# Annotated Walk-Through of a Nanobody Against an S-Protein Homolog

The most distinctive residue of this site is an arginine on the target: positively charged, two positions along the chain from a large aromatic tryptophan, and within reach of several loops of the binder. The target is an S-protein homolog from Sesamum, and the sequence shown may be only one of its domains. The binder is a nanobody, a single antibody domain that makes contact mainly through three loops, CDR1 to CDR3. Both chains are numbered sequentially.

Target sequence: MRKYEVHVVNNLPERSPSLFVHCASKDQELINSTLSVHADYNWHFTMKFGATTIFFCRFWWGSKDKSFEVFNSKISYLCDWDGEIKDGICAWSVQEDGFYFANQIQPRGLRKMYGWT

Starting nanobody: QVQLVESGGGLVQAGGSLRLSCAASGSISNILASGWYRQAPGKQRELVAAIARDGSLFYADSVKGRFTISRDNAKNTVYLQMNSLKPGDTAVYYCNLQSIYGNKLREYWGQGTQVTVSS

Modelled complex:
């Protein structure tokens, strides 16, 4: 079994509209509220062998929105960190121009994965 | 196949009220969220209000205290009560529904209903 942490971090400008975040799985509600600038909403879970775990998030920021799978089997391979952290870190940074991913809480090599709709 | 049908739009004087309805046809399981968006000419579509699976409510700042979202799960219908309407509320209002089917997120949009608020 592998343990994971998914992080959703609001890195939008201070003077921006509120960021609304709804994250959920098939059976679980996670966040359903505004997320303050610089806040890190995160959750932990264990994935058993052969299991398929998917978490969905939808983000609203002013006139912009975006929804996508913040965790799935493909993303899980990006979260795996060999040698330093036993838990897989799946960190999403919400920024003015889109959504960035890293496998560390203090990320290096941030990769833009999506733009706003 | 799921279809969303909006109703209740129209022309109303400033200060007036309208109630929008969005009925989902077909069989839908595991609705994650339902909501209303609007789009005025020359502007991007924006969130107005949403209601999540657990009953949590979201409102755009511009409509808080004036609009109320609700749902009737037995009828698969979502409502938007719009009070104290302003000319700035003039837009096409769209119903949106998200569900989980076969471990995938499905999103449905209605065709929209026009709301016009005159001075």

The arginine is R58 and the tryptophan W60. In the starting model, the binder's N96 and E107 (both CDR3) held target R58, one by a hydrogen bond and the other by a salt bridge, while framework residue L47 packed on target W60. At another edge, the side chain of binder R53 (CDR2) hydrogen-bonded to the target's backbone at S25, K26 and Q28 and formed a salt bridge with E29. Between these regions lay greasy target residues, notably F20 and F56.

Every structure and every binding effect described here came from computation; none was measured in a laboratory. Each variant is compared with the reference, the best design so far, which at first is the starting nanobody.

Variant 1. N30→E + A52→S + R53→H + D54→H altered CDR1 and CDR2. Predicted affinity was far lower, so the reference stood. N30's side chain had bonded to the backbone of target K26, and R53 had gripped the S25–E29 stretch; the new model gave no trustworthy placement for any of the four replacements. Losing arginine's long, charged side chain may have contributed, but the substitutions were not separated.

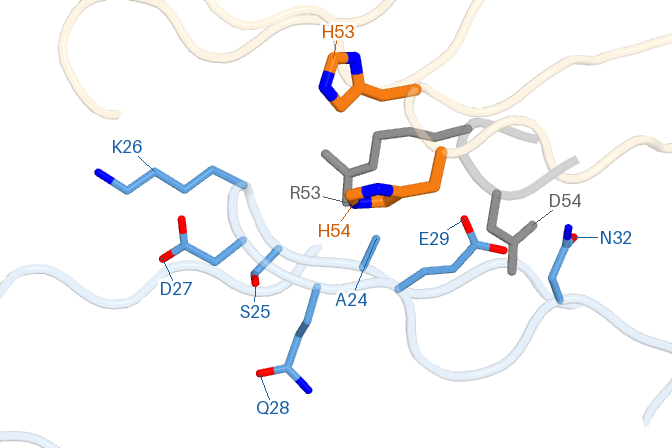
R53→H and D54→H near target residues S25, K26, Q28, E29 and N32, with the old side chains in gray, the new ones in orange and the target in blue. Only one of the repeated predictions is pictured each time, with dashes for its possible hydrogen bonds; some don't hold up in repeat predictions, and the text doesn't count them.

Variant 2. A52→F + Q98→L placed larger or greasier side chains in CDR2 and CDR3. Together they were predicted to boost binding, and both were carried into the new reference. A52 had only grazed target H22 and N32, whereas F52 packed on F20, H22, N32 and W60. L98 kept Q98's packing on target R58. A broad aromatic ring plausibly suits this partly aromatic patch, though the pair was tested only together.

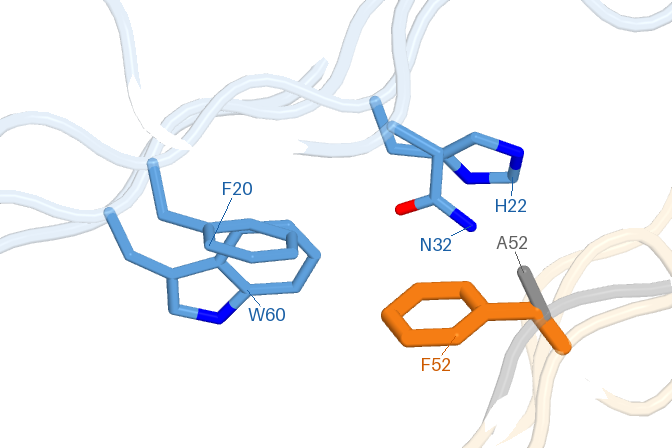
A52→F beside target residues F20, H22, N32 and W60.

Variant 3. N30→Y + F52→I + N96→S + I100→L touched all three CDRs. The set was predicted to diminish binding greatly, and the reference was kept. In it, N30 bonded to K26's backbone, F52 covered the F20–W60 patch, N96 bonded to R58, and I100 packed on K26 and F56. None of the new side chains could be placed with confidence, so the contacts cannot say which change did the harm.

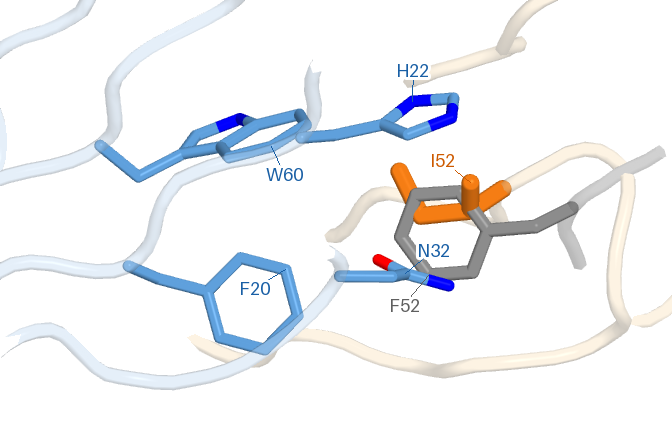
F52→I beside target residues F20, H22, N32 and W60.

Variant 4. D54→S + F58→L altered CDR2, and S99→Q + R106→A altered CDR3. Predicted affinity was higher, and all four substitutions entered the reference. D54 had sat near target E29, a like charge; S54 still packed there without that repulsion, a plausible benefit. L58 kept F58's packing on F20 and added W60. Positions 99 and 106 had no steady target contact before or after. The gain belongs to the group.

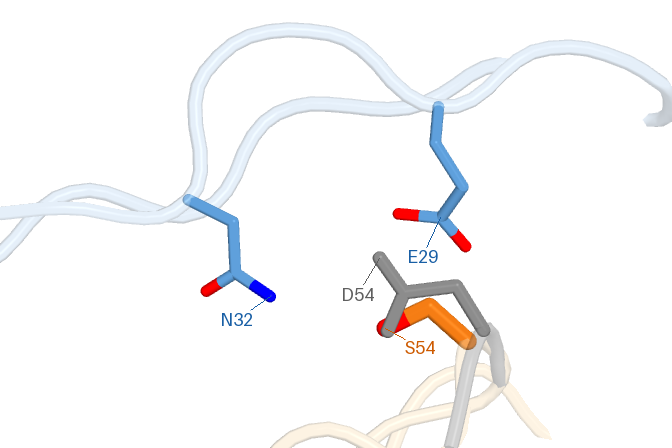
D54→S near target residues E29 and N32.

Variant 5. N96→D changed a single CDR3 residue facing target R58. It was predicted to diminish binding, and N96 stayed. On paper the swap looks attractive, since a salt bridge replaced a hydrogen bond to the arginine. Yet L58 lost its packing on W60, L98 its packing on S67, and L105 its backbone hydrogen bond to E69. The new charge pair perhaps did not repay those losses nearby.

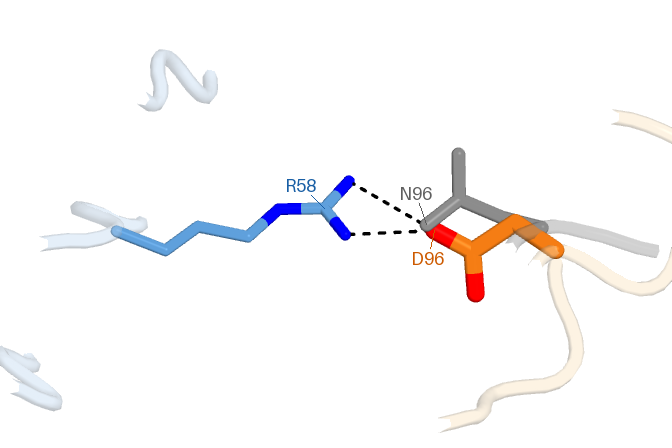
N96→D facing target residue R58.

Variant 6. R53→L + L105→I paired a CDR2 change with a CDR3 change. Predicted affinity fell steeply, leaving the reference as it was. R53 had bridged E29 and bonded to three backbone positions; L105 had packed on F56, S67 and F68. Neither replacement was confidently placed. Leucine is uncharged and cannot make R53's polar contacts, a likely part of the problem, but the effect of I105 remains unknown.

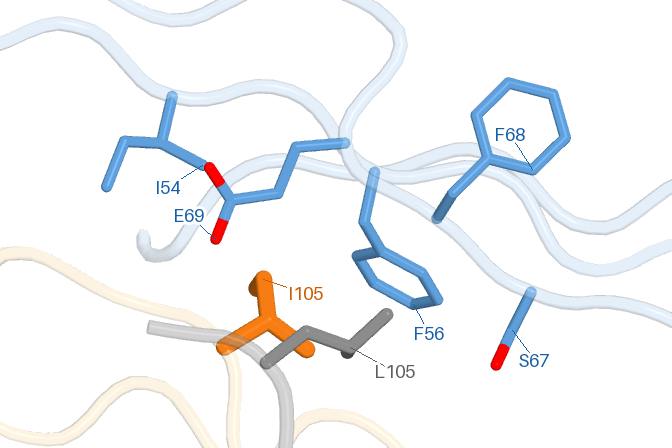
L105→I near target residues F56, S67, F68 and E69.

Variant 7. F52→Q + L58→P altered two CDR2 positions that covered the target's aromatic patch. Binding was predicted to be much weaker, so neither was kept. Q52 hydrogen-bonded to H22 and N32 but no longer packed on F20 or W60, and P58 had no steady target contact. New contacts from S54 to N32 and from N103 to I54 did not compensate. The shared loss of greasy packing is a reasonable suspect.

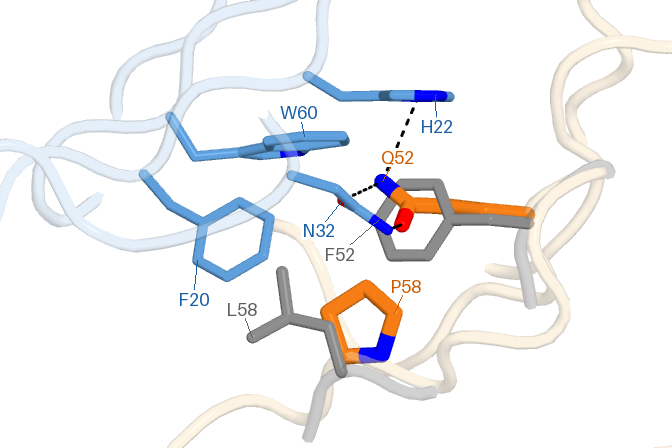
F52→Q and L58→P near target residues F20, H22, N32 and W60.

Variant 8. S29→T made a small change in CDR1. Predicted affinity was essentially unchanged, and the reference kept S29. Neither side chain had a steady contact with the target, and the two are both small and polar, which fits the flat result.

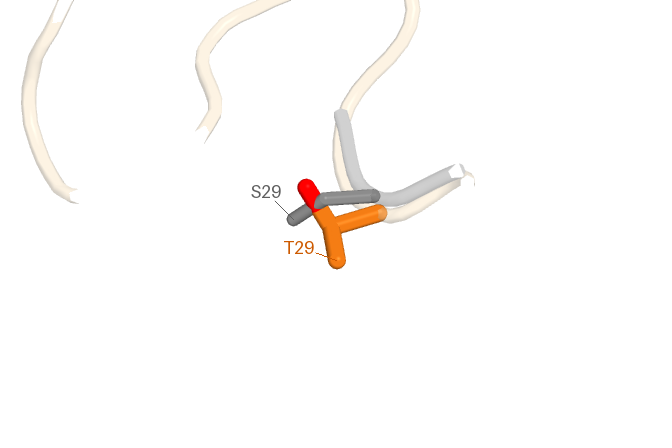
S29→T in CDR1, with no target residue close enough to be drawn.

Variant 9. R53→F + I100→L combined an aromatic replacement in CDR2 with a subtle reshaping in CDR3. The pair was predicted to cut binding heavily and was not carried forward. R53's backbone bonds and its salt bridge with E29 were at stake, as was I100's packing on F56; the model placed neither new residue reliably. Phenylalanine has bulk but no charge to offer E29, although I100→L may also have mattered.

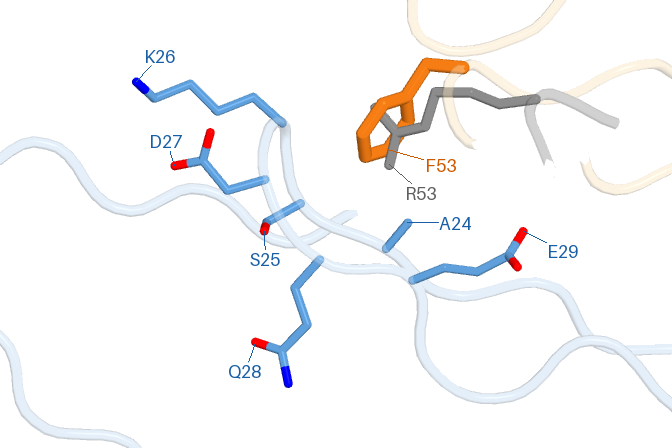
R53→F near target residues S25, K26, Q28 and E29.

Variant 10. S56→T + L105→M made two conservative-looking changes, in CDR2 and CDR3. Predicted affinity was lower, and the reference stood. T56 packed on N32 where S56 had hydrogen-bonded to it. M105 still packed on F56 and F68 and kept its backbone bond to E69, but lost S67. Nearby, L98 moved from R58 and S67 to F56, and I100 from F56 to S25. This rearrangement may explain the drop, but not which substitution caused it.

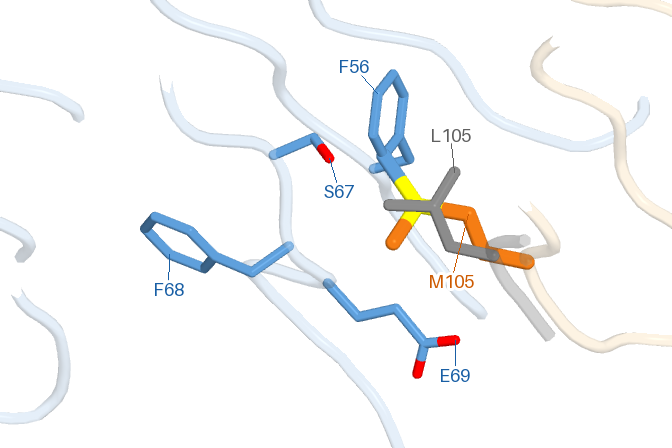
L105→M near target residues F56, S67, F68 and E69.

Variant 11. L58→F restored, on its own, the starting residue at this CDR2 position. It was predicted to weaken binding, so L58 remained. F58 packed on F20 but not on W60, which L58 had touched as well; L32's packing on F56 and L105's backbone bond to E69 also disappeared. Leucine's smaller, flexible side chain may simply fit better between the two target aromatics.

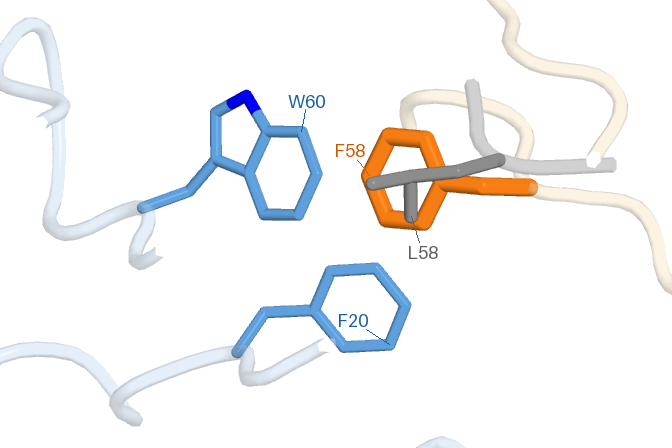
L58→F beside target residues F20 and W60.

Variant 12. R53→S tested CDR2 position 53 alone. The predicted loss of affinity was large, and R53 was retained. The arginine had held E29 by charge and the backbone of S25, K26 and Q28 by hydrogen bonds. Serine, short and neutral, could not be placed confidently; it probably cannot span the same contacts.

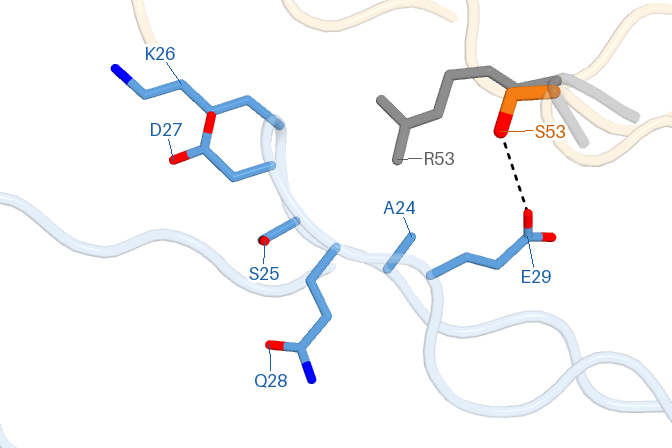
R53→S near target residues S25, K26, Q28 and E29.

Variant 13. R53→N placed a larger polar side chain at the same position, again alone. Binding was predicted to suffer badly, and the reference did not change. Asparagine can form hydrogen bonds, but it is shorter than arginine and carries no charge to pair with E29. No dependable pose emerged, so that explanation remains an inference.

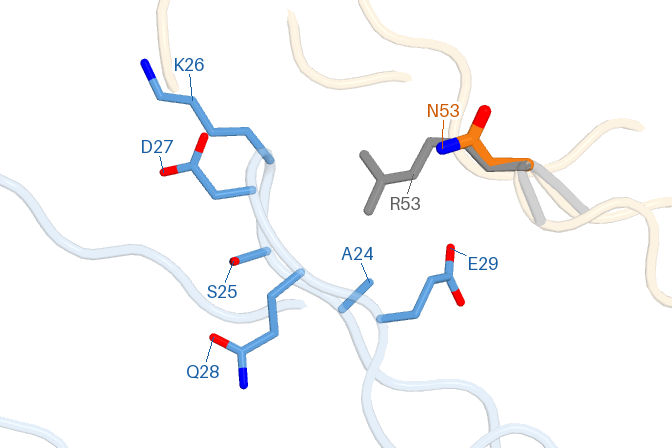
R53→N near target residues S25, K26, Q28 and E29.

Variant 14. R53→F + L105→T joined a CDR2 change to a CDR3 change. Predicted affinity was far lower, and both original residues stayed. F53 could not replace the arginine's charge, while T105 offered less greasy surface than the leucine that had packed on F56, S67 and F68. With both new side chains poorly placed by the model, their shares of the loss cannot be divided.

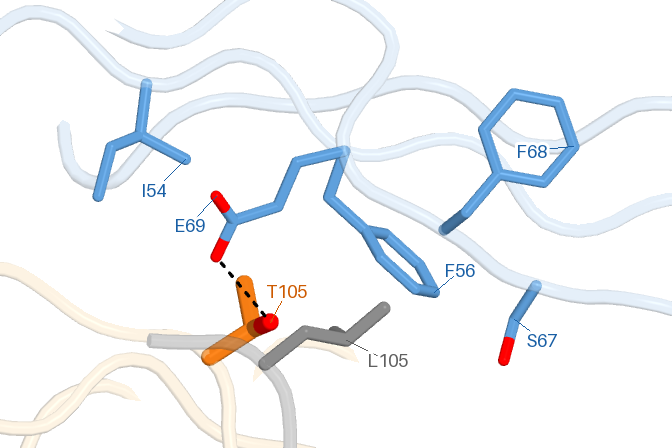
L105→T near target residues F56, S67, F68 and E69.

Variant 15. L32→I + F52→L + K104→G + L105→K spread across all three CDRs. The combination was predicted to diminish binding severely, so the reference held. L32 had packed on F56, F52 on the F20–W60 patch, and L105 on F56, S67 and F68, while K104 made only slight contact with F56 and E69. None of the replacements had a reliable pose. A charged lysine suits L105's greasy surroundings poorly, but no single culprit was isolated.

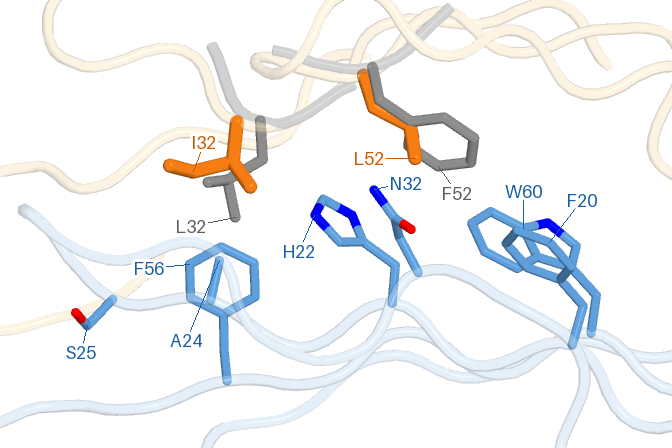
L32→I and F52→L near target residues F20, H22, N32, F56 and W60.

Variant 16. L32→I + S54→K + L98→Y + E107→I again reached across the CDRs. Predicted affinity dropped sharply, and nothing was carried forward. I32 still packed on F56, K54 still packed on E29, and Y98 even gained a hydrogen bond to R58. But I107 replaced the acid that had formed a salt bridge with R58, and N96's bond to that arginine vanished. Removing the negative charge is a plausible cause among four changes.

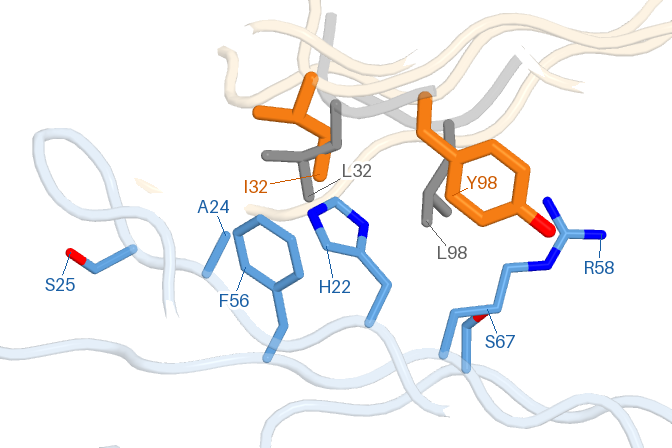
L32→I and L98→Y near target residues F56, R58 and S67.

Variant 17. N96→Q + N103→V changed two CDR3 residues. They were predicted to reduce binding greatly, and the reference stayed. Q96 barely reached R58, where N96 had formed a hydrogen bond, and V103 made only marginal contacts, much as N103 had. L58 also lost W60, and L98 lost both R58 and S67. Glutamine's extra length may have disturbed the fit, though V103 cannot be excluded.

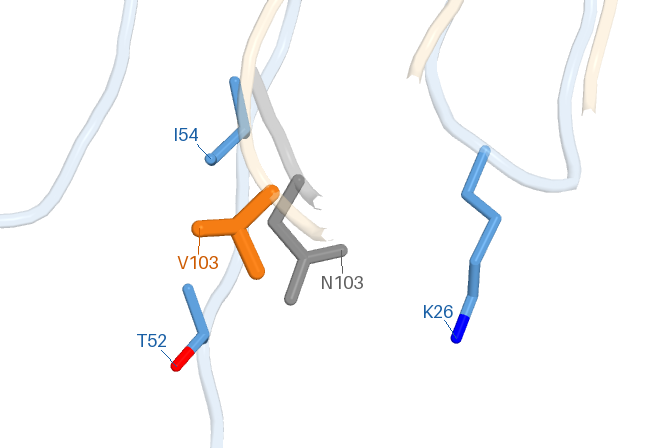
N103→V near target residues K26, T52 and I54.

Variant 18. F52→L tested this CDR2 position alone. Predicted affinity was about level with the reference, which kept F52. L52 still packed on F20 and H22 but gave up N32 and W60. S54 gained a hydrogen bond to N32 and E46 packed on S63, while L105 lost its backbone bond to E69. These exchanges may roughly balance: both side chains are greasy enough for the patch.

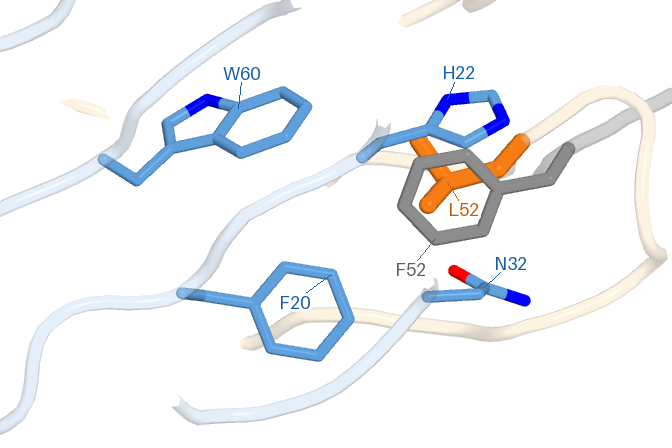
F52→L beside target residues F20, H22, N32 and W60.

Variant 19. A33→D introduced an acid into CDR1. It was predicted to boost binding and became part of the reference. A33 had made no steady target contact; D33 formed a salt bridge with R58 and packed on W60. F52's packing on N32 and L105's backbone bond to E69 were lost. An acid facing a target arginine is a natural charge match, and here it probably outweighed those losses.

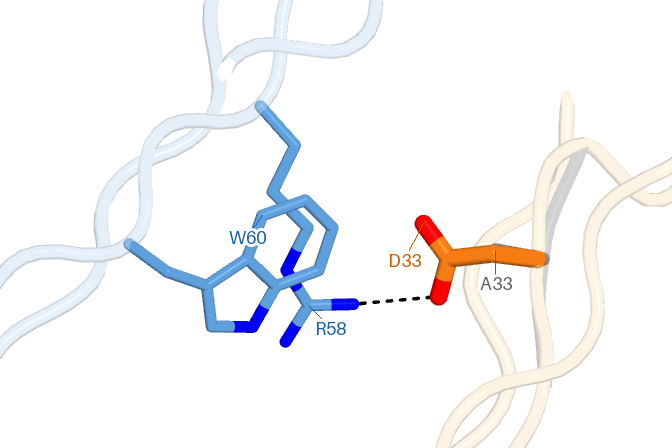
A33→D near target residues R58 and W60.

The best design overall was this last reference, which combined A33→D, A52→F, D54→S, F58→L, Q98→L, S99→Q and R106→A. Its predicted affinity was far higher than the starting nanobody's.

Final nanobody: QVQLVESGGGLVQAGGSLRLSCAASGSISNILDSGWYRQAPGKQRELVAAIFRSGSLLYADSVKGRFTISRDNAKNTVYLQMNSLKPGDTAVYYCNLLQIYGNKLAEYWGQGTQVTVSS

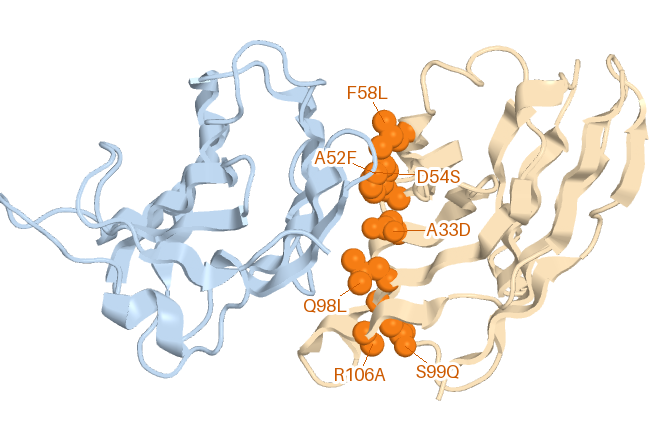
The whole final complex, with the target in pale blue, the binder in pale orange and the side chains that differ from the start as orange spheres.

What does this target want from a binder? The clearest preference in the predictions is for arginine at binder position 53, to pair with target E29 and bond to the neighboring backbone. Serine and asparagine each failed there alone, and histidine, leucine and phenylalanine appeared only in failing combinations.

Around target R58, the predictions favor acids in particular places, not everywhere. D33 helped on its own, and E107 formed a salt bridge, though its replacement was tested only in a group. At 96, asparagine was preferred to aspartate in a direct test, even though aspartate also paired with R58. A new salt bridge should therefore be judged together with the contacts it displaces.

Over target F20 and W60, the predictions favor greasy side chains: leucine over phenylalanine at 58, and either of the two at 52. Glutamine at 52 and proline at 58 are best avoided, with the caution that they were tested together. Leucine at 98 belonged to a favorable pair, and leucine at 105 covered F56, S67 and F68; every replacement at 105 came with a predicted loss, but never alone. Near E29, serine at 54 avoids the like charge of aspartate, a sensible choice whose separate effect is unknown.